The target is actin-related protein 2/3 complex subunit 3, from Protostomia.

Target sequence: DIIDETLYYFKANVFFRTYEVKSEVDRVLIYITLYVTECLKKLQRCSNKNQGLQEMYTLAISRFDIPGEAGFPLNAVYARPNSSTEAELMRQYLQQLRQEVGIRVCERVFSGEDGKPNKWWLCFAKKKFMDKSLSGPGQ

Starting minibinder sequence: SRRERLYAKQAEIGQLALEFYKKNVKEIRENKSLSKEEKARQIREDGVNFLENVEVVKNMVDKLLQ

Predicted structure:
């Protein structure tokens, strides 16, 4: 599963400032990595898993850019949609991906016996991957 | 070489993880709100997280060298 693989390697990937994009899988991995960083920024302010899950849902459904839009960080490697129908499908796909990633990263952050956030995840909240961020102004 | 650069990066990341581990252990030991038993538990958990992070970086470097 690409999400689980990306989460496994996340703590190493954030130290590698560039990543070669050779396939669509690499593009998805990079997107997930950028999104996890945004998740961690929100989760560092959460006290427990339930609060974290609420924040992750809110983040996932918040407005976000898709390929072709000015704020999308990976326009150089993603093809823009050719129609409004393709754009809508891409937006639905990315929103579902964001929701699933948010749940899984939250589960990992709050996986300890005491239910408190895991310092070994939250220490990456301020790291940037490839000098990019999915956060726009105001997020 | 590329191999040498990847091993150097692995060592750098490992040193950062070790410093984070040491900082966490110090904070746990200095926390007067924790019992001796709870300190031991938290230090063990921190050690597991440290080793997992070192392993992930090693596996990433191995993958990149294939």
């Amino acid at each position: 599963d690409i999400i689980d693989e990306t989460l496994y390697y996340f703590k190493a990937n954030v130290f590698f400032r560039t990543y070669e994009v050779k396939s669509e899988v690499d593009r998805v991995l990079i997107y997930i990595t950028l999104y996890v960083t945004e998740c961690l920024k929100k989760l560092q302010r959460c006290s427990n898993k339930n609060q974290g899950l609420q924040e992750m849902y809110t983040l996932a459904i918040s407005r976000f850019d898709i390929p072709g839009e000015a704020g999308f960080p990976l326009n150089a490697v993603y093809a823009r949609p050719n129609s409004s129908t393709e754009a809508e499908l891409m937006r639905q796909y990315l929103q579902q991906l964001r929701q699933e990633v948010g749940i899984r990263v939250c589960e990992r952050v709050f996986s300890g016996e005491d239910g408190k956030p895991n310092k070994w995840w939250l220490c990456f909240a301020k790291k940037k991957f490839m000098d990019k961020s999915l956060s726009g102004p105001g997020q | 070489s590329r191999r040498e650069r990847l091993y150097a990066k692995q060592a750098e990341i490992g040193q950062l993880a070790l410093e984070f581990y040491k900082k966490n252990v110090k904070e746990i030991r200095e926390n007067k709100s924790l019992s001796k038993e709870e300190k031991a538990r938290q230090i063990r958990e921190d050690g597991v997280n440290f080793l997992e992070n070192v392993e992930v970086v090693k596996n990433m470097v191995d993958k990149l060298l294939q």

All structures and outcomes here are computed predictions, and none has been measured.

## Trial 1: Tyr21His

Relative to the starting design, our first template, Tyr21His seems to leave predicted complex formation about the same. Tyr21, on the binder's first helix, rests against target Trp120, and histidine does likewise. Either flat ring apparently serves here. The template keeps its tyrosine.

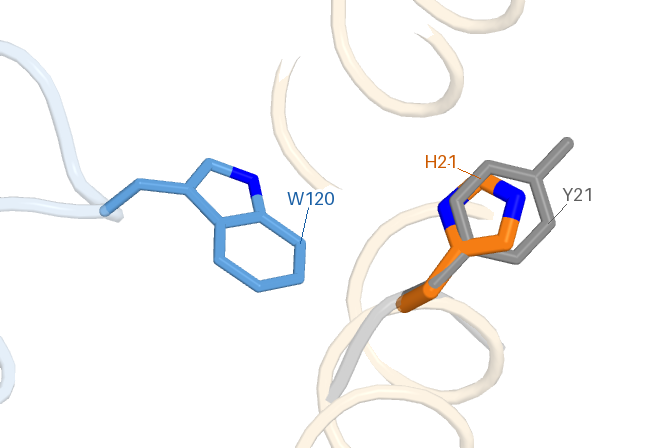
Binder mutation Tyr21His beside target Trp120, with the old side chain in gray, the new one in orange and the target in blue. Here and below, any dashes link polar atoms that lie close in one sampled model; the text follows the consensus of the predictions, so the two can differ.

## Trial 2: Met60Lys

If the binder takes on Met60Lys, its engagement with the target is predicted to be impaired. Met60, on the second helix, lies against target Tyr9, Ala12 and Phe16. Lysine gives up Phe16 and forms a hydrogen bond to target Asn13. Contacts change farther off too, including the loss of a salt bridge from binder Arg41 to target Asp114.

A new hydrogen bond probably cannot repay the cost of putting a charge on this largely nonpolar patch. Met60 stays.

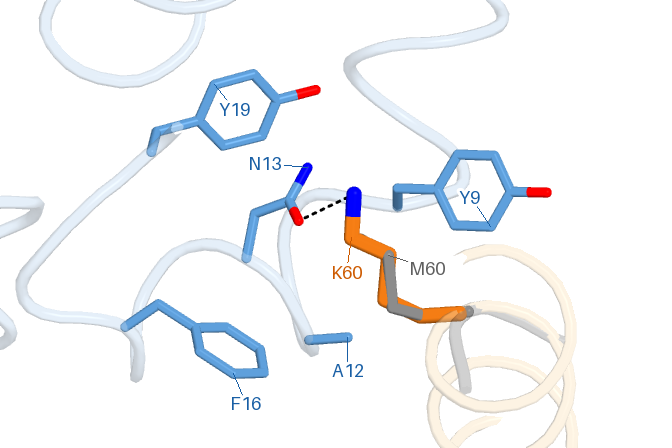
Met60Lys among target Tyr9, Ala12, Asn13 and Phe16.

## Trial 3: Val56Ile/Met60Ile

The Val56Ile/Met60Ile variant is modelled as engaging the target less strongly than the template does. Binder Ile56 keeps valine's contacts with target Tyr8 and Tyr9, but Ile60 no longer reaches target Phe16. Isoleucine is nonpolar like methionine, yet shorter and branched near the backbone, so shape may matter at position 60. Either mutation could be responsible, and neither is kept.

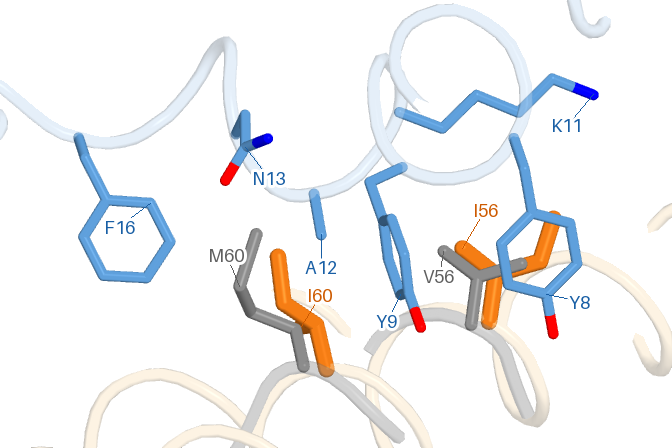
Val56Ile/Met60Ile beside target Tyr8, Tyr9, Ala12 and Phe16.

## Trial 4: Phe50Met

Applied to the template, Phe50Met favors predicted binding. At this position on the binder's second helix, both side chains touch target Trp120, so the contacts alone do not explain the gain. Flexible methionine may settle against the tryptophan more comfortably than a rigid phenyl ring. This variant becomes the template.

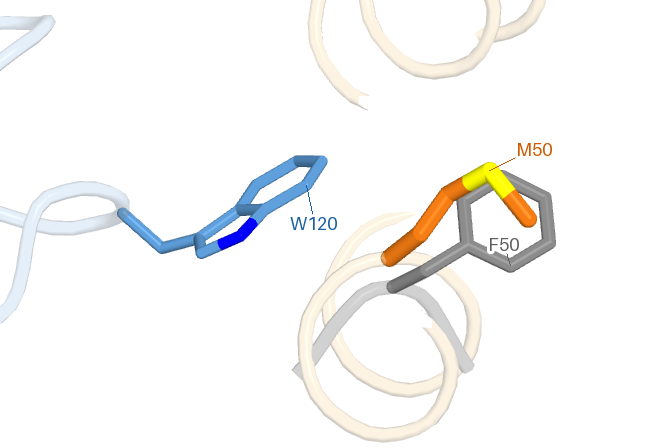
Phe50Met next to target Trp120.

## Trial 5: Leu16Met/Val56Phe

After Leu16Met/Val56Phe, predicted binding moves sharply downward from the template. In the template, binder Leu16 touches target Phe15, and binder Val56 sits against target Tyr8 and Tyr9. The variant cannot be placed on the target with confidence, so its contacts are unknown. Phenylalanine may be too bulky beside the tyrosines, though Leu16Met could contribute. Both are dropped.

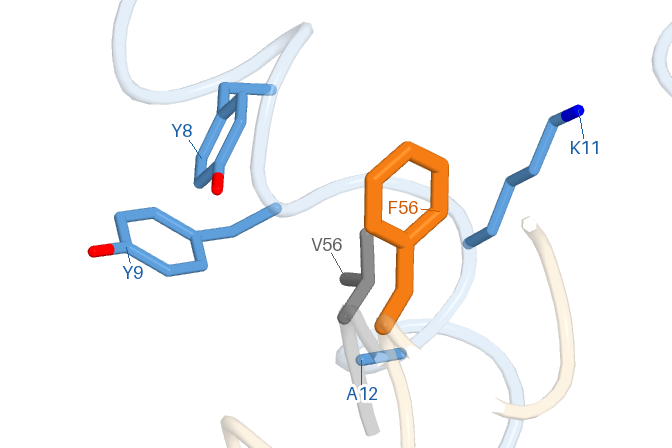
Val56Phe with target Tyr8, Tyr9, Lys11 and Ala12.

## Trial 6: Leu6Val/Asn49Trp

Relative to the template, Leu6Val/Asn49Trp is predicted to disfavor complex formation strongly. Binder Leu6 normally meets target Phe16, and binder Asn49 lies against target Trp120, but the variant has no reliable docked arrangement. Valine may fall short of its partner, or tryptophan may crowd a site that suits a small polar residue. The template is unchanged.

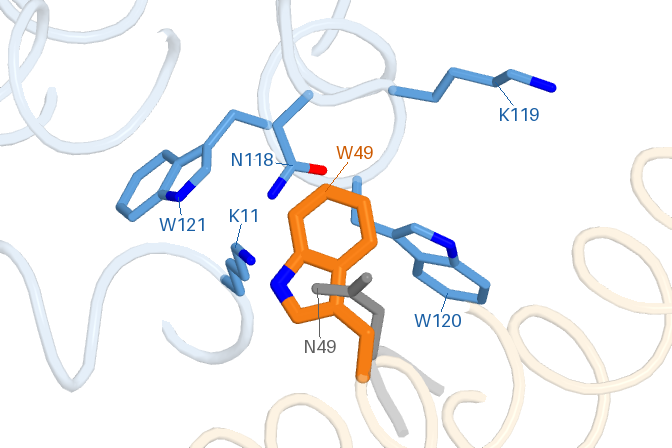
Asn49Trp, laid onto the template's pose, near target Asn118, Trp120 and Trp121.

## Trial 7: Met50Gln

If the binder takes on Met50Gln, its engagement is expected to be severely impaired. Met50 lies against target Trp120, and with glutamine the model finds no convincing placement for the binder. The two side chains are similar in length, so this is a useful comparison of polarity. An amide that must shed water to cover a ring is probably a poor substitute for methionine, which stays.

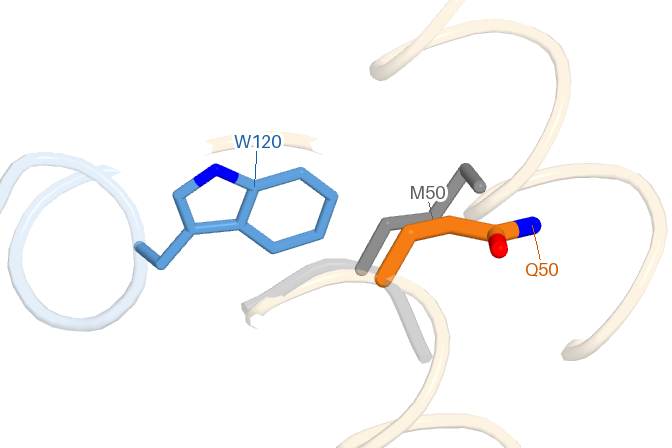
Met50Gln beside target Trp120.

## Trial 8: Leu6Met/Asn24Asp

The Leu6Met/Asn24Asp variant is predicted to engage the target less strongly than the template. On the first helix, Met6 preserves the contact with target Phe16. Asn24 only grazes target Lys119 and Trp120, whereas Asp24 forms a salt bridge with that lysine.

Meanwhile, binder Asn53 gains a hydrogen bond to target Lys11 but leaves target Trp120, and binder Met60 leaves target Phe16. The lost packing may outweigh the polar gains. Neither mutation is carried forward.

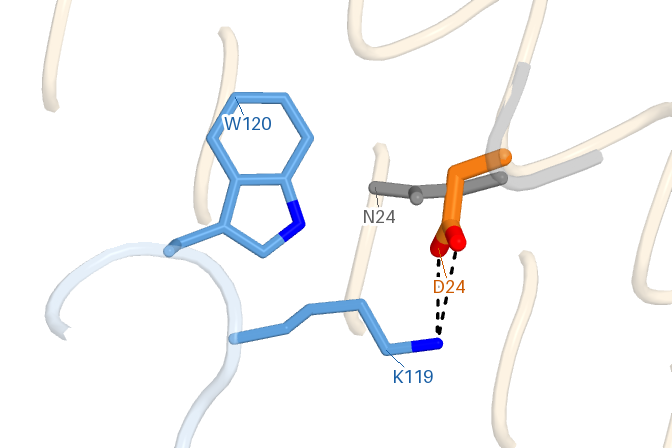
Asn24Asp near target Lys119 and Trp120.

## Trial 9: Asn49Leu

Applied to the template, Asn49Leu strongly disfavors predicted binding. Asn49 touches target Trp120, while the leucine variant yields no trustworthy complex. Since the two are close in size, the amide itself probably matters. It forms a hydrogen bond to target Asn118 in the starting design, although that bond is not evident in the current template. Asn49 is retained.

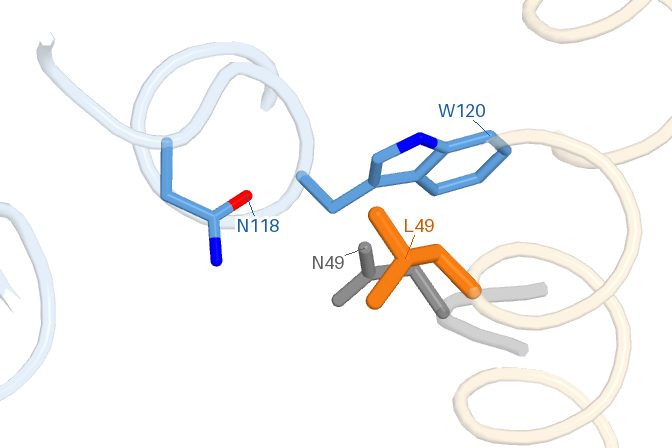
Asn49Leu with target Asn118 and Trp120.

## Trial 10: Val56Phe/Val57Tyr

With Val56Phe/Val57Tyr, computed binding falls far below that of the template. The binder's valines face a target helix, with Val56 on its Tyr8 and Tyr9 and Val57 on its Ala12. The variant's position on the target is uncertain. Large rings plausibly hold apart helices that valines allow to meet closely. Both valines stay.

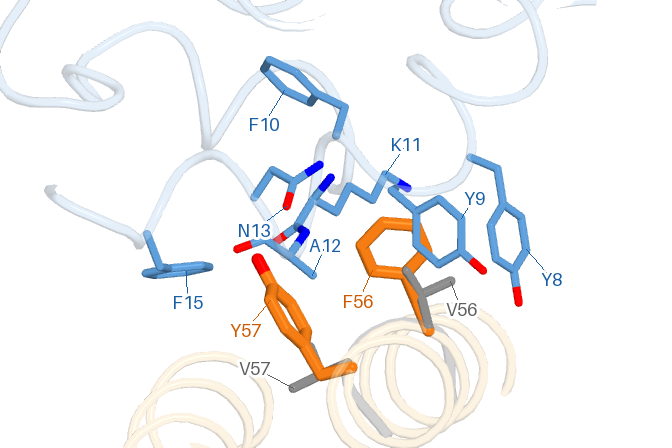
Val56Phe/Val57Tyr, laid onto the template's pose, beside target Tyr8, Tyr9 and Ala12.

## Trial 11: Asn24Phe

Relative to the template, Asn24Phe seems to disfavor modelled complex formation greatly. Phenylalanine lies against target Lys119 and Trp120, which asparagine hardly reaches, and binder Asp46 gains a salt bridge to that lysine. Binder Phe20, however, loses its own contact with it. These changes do not readily explain so large a drop, and they show that added contacts need not improve a design. Asn24 remains.

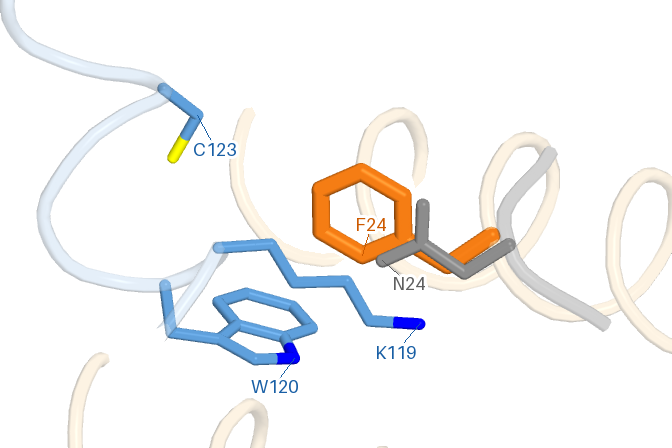
Asn24Phe near target Lys119, Trp120 and Cys123.

## Trial 12: Tyr21His/Asn53Leu

If the binder takes on Tyr21His/Asn53Leu, its engagement is predicted to be enhanced. His21 still touches target Trp120, and Leu53, like the asparagine before it, meets target Lys11 and Trp120. Binder Ile13 and Val57 pick up target Phe16, while binder Leu16 leaves target Phe15.

Tyr21His alone was about neutral in trial 1, so Asn53Leu probably supplies the gain. Leucine should suit a surface made of a tryptophan ring and the hydrocarbon stem of a lysine. Both mutations enter the template.

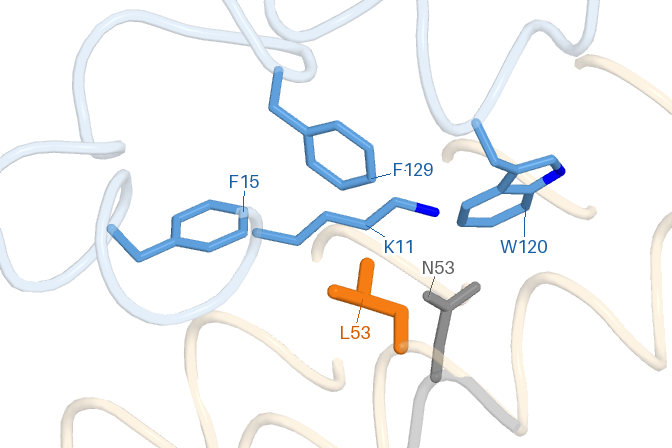
Asn53Leu among target Lys11, Phe15, Trp120 and Phe129.

## Trial 13: Met50Leu/Val56Met

In the model, the Met50Leu/Val56Met variant engages the target less strongly than the template. Leu50 still touches target Trp120. Met56, however, trades valine's partners, target Tyr8 and Tyr9, for target Lys11 and Ala12, and binder Asn59 loses its hydrogen bond to Tyr8. Leaving the tyrosines is a plausible cause, though a cost from Leu50 cannot be excluded. Neither mutation is kept.

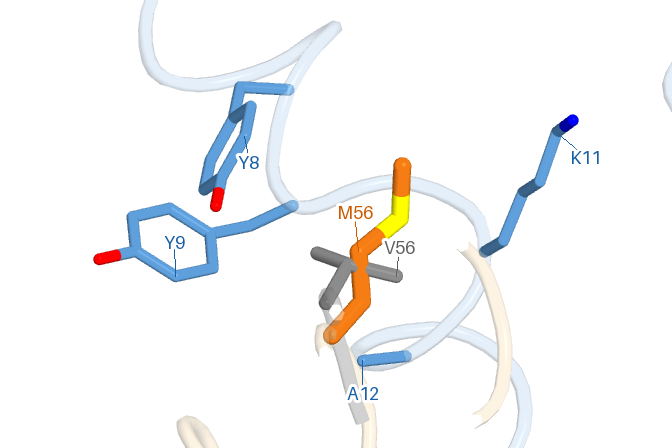
Val56Met beside target Tyr8, Tyr9, Lys11 and Ala12.

## Trial 14: Ile13Met

Applied to the template, Ile13Met is roughly neutral for predicted binding. Ile13, on the first helix, touches target Phe15 and Phe16. Methionine keeps Phe15 and exchanges Phe16 for target Met130, which binder Leu16 now reaches too. One nonpolar contact seems to stand in for another, and the template keeps Ile13.

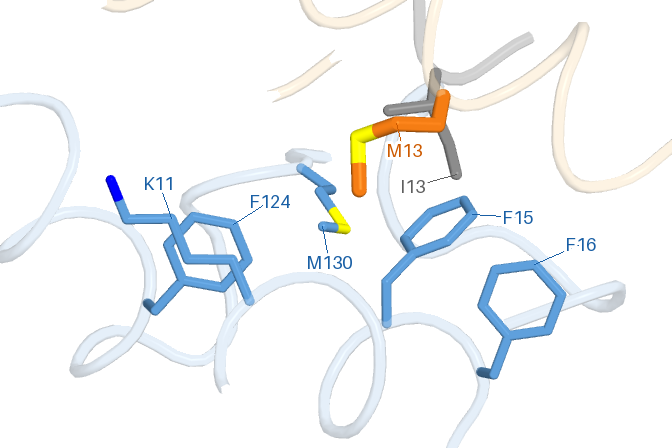
Ile13Met with target Phe15, Phe16, Phe124 and Met130.

## Trial 15: Ile13Leu/Phe20Val

After Ile13Leu/Phe20Val, modelled binding moves steeply downward from the template. Binder Phe20 spans target Lys119, Trp120, Cys123 and Phe129, whereas valine reaches only Trp120. Leu13 keeps target Phe15 but loses Phe16. The binder also shifts, taking its Leu6 off target Phe16 and its Ala17 off target Trp120. The broad ring probably helps seat the first helix, although its effect is not isolated here. Both mutations are discarded.

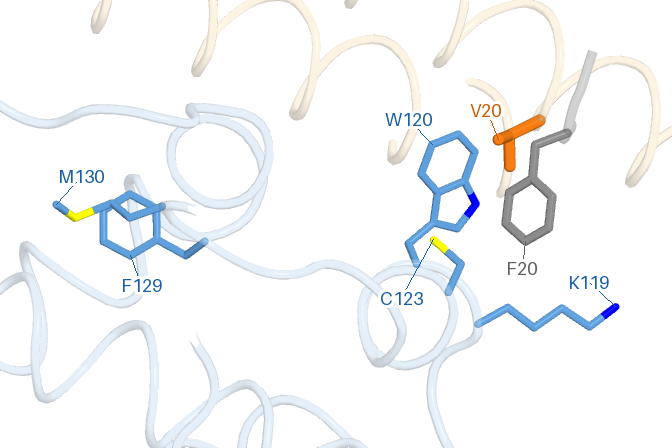
Phe20Val among target Lys119, Trp120, Cys123 and Phe129.

## Trial 16: Met50Ile/Met60Gln

Relative to the template, Met50Ile/Met60Gln is predicted to disfavor complex formation heavily. Ile50 stays on target Trp120, but binder Ala17 and His21 lose that ring. Gln60 keeps target Tyr9 and Phe16, loses Ala12 and forms a hydrogen bond to target Asn13.

As with Lys60, that bond accompanies a poorer result, which suggests that the patch prefers a nonpolar partner. Branching at position 50 may also disturb the fit. The template stands.

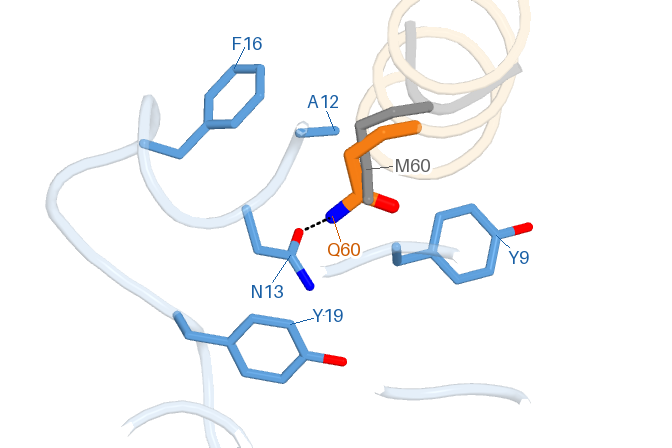
Met60Gln beside target Tyr9, Ala12, Asn13 and Phe16.

## Trial 17: Gly14Ala/Met60Leu

If the binder takes on Gly14Ala/Met60Leu, its engagement is expected to be enhanced. Binder position 14 has no consistent target contact before or after, and Leu60 touches target Tyr9, Ala12 and Phe16 just as methionine does.

The contacts therefore leave the gain unexplained. Alanine may steady the first helix, since it favors helical structure more than glycine does. Leucine may cover the patch with less flexibility to lose than methionine, while reaching Phe16 as isoleucine did not. Either could help, and both join the template.

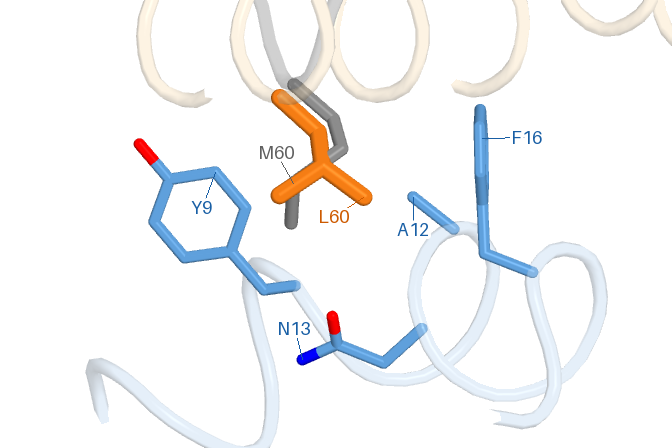
Met60Leu with target Tyr9, Ala12, Asn13 and Phe16.

## Trial 18: Ala17Trp/Val56Tyr

The Ala17Trp/Val56Tyr variant is predicted to engage the target far less strongly than the template. Binder Ala17 sits against target Trp120, and binder Val56 against target Tyr8, Tyr9 and Ala12. No dependable bound structure emerges for the variant. Where small side chains already touch the target, large rings probably have too little room. Neither mutation is adopted.

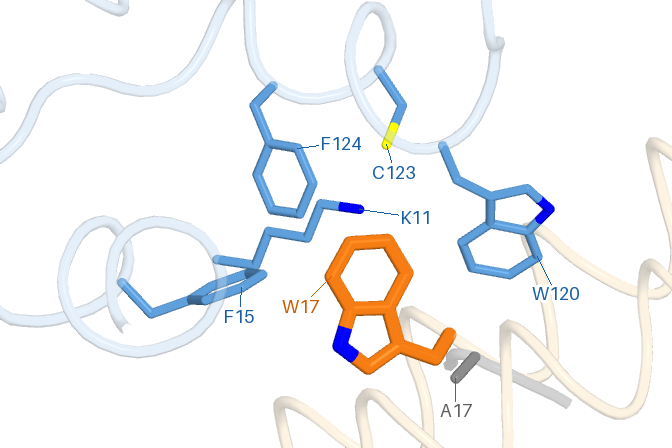
Ala17Trp near target Phe15, Trp120, Cys123 and Phe124.

## The final design

The best design is the template from trial 17, which carries Gly14Ala/Tyr21His/Phe50Met/Asn53Leu/Met60Leu. It is predicted to bind far better than the starting design, and its interface is modelled with confidence.

Final sequence: SRRERLYAKQAEIAQLALEFHKKNVKEIRENKSLSKEEKARQIREDGVNMLELVEVVKNLVDKLLQ

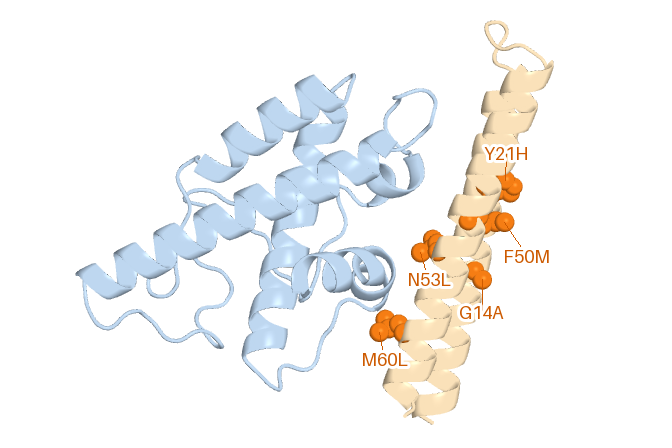
The final complex, with the target in pale blue, the binder in pale orange and side chains that differ from the start as orange spheres.

## What this target wants

The predictions favor closely fitted, mostly nonpolar coverage of two target regions. Around target Trp120, they favor methionine at binder position 50 and probably leucine at 53, along with a broad ring at 20 and a small residue at 17. Position 21 accepts tyrosine or histidine. Along target Tyr8, Tyr9, Ala12, Phe15 and Phe16, the favored binder has valines at 56 and 57, leucine at 6 and 60, and isoleucine or methionine at 13. Several of these preferences come from paired mutations and remain tentative.

Polar contacts surround this packing in the final model. Binder Asp46, Asn49 and Asn59 form hydrogen bonds to target Trp120, Asn118 and Tyr8, respectively. Salt bridges join binder Arg41 to target Glu113 and Asp114, and binder Glu27 to target Lys119. Of these binder residues only Asn49 was varied, and the predictions favor keeping it.

The predictions disfavor binders with glutamine at 50, lysine or glutamine at 60, a small residue at 20, or larger ones at 17, 56 and 57. They also disfavor indiscriminate nonpolar additions, such as leucine at 49 or phenylalanine at 24, and designs that gain a hydrogen bond or salt bridge while giving up contact with the target's aromatic rings.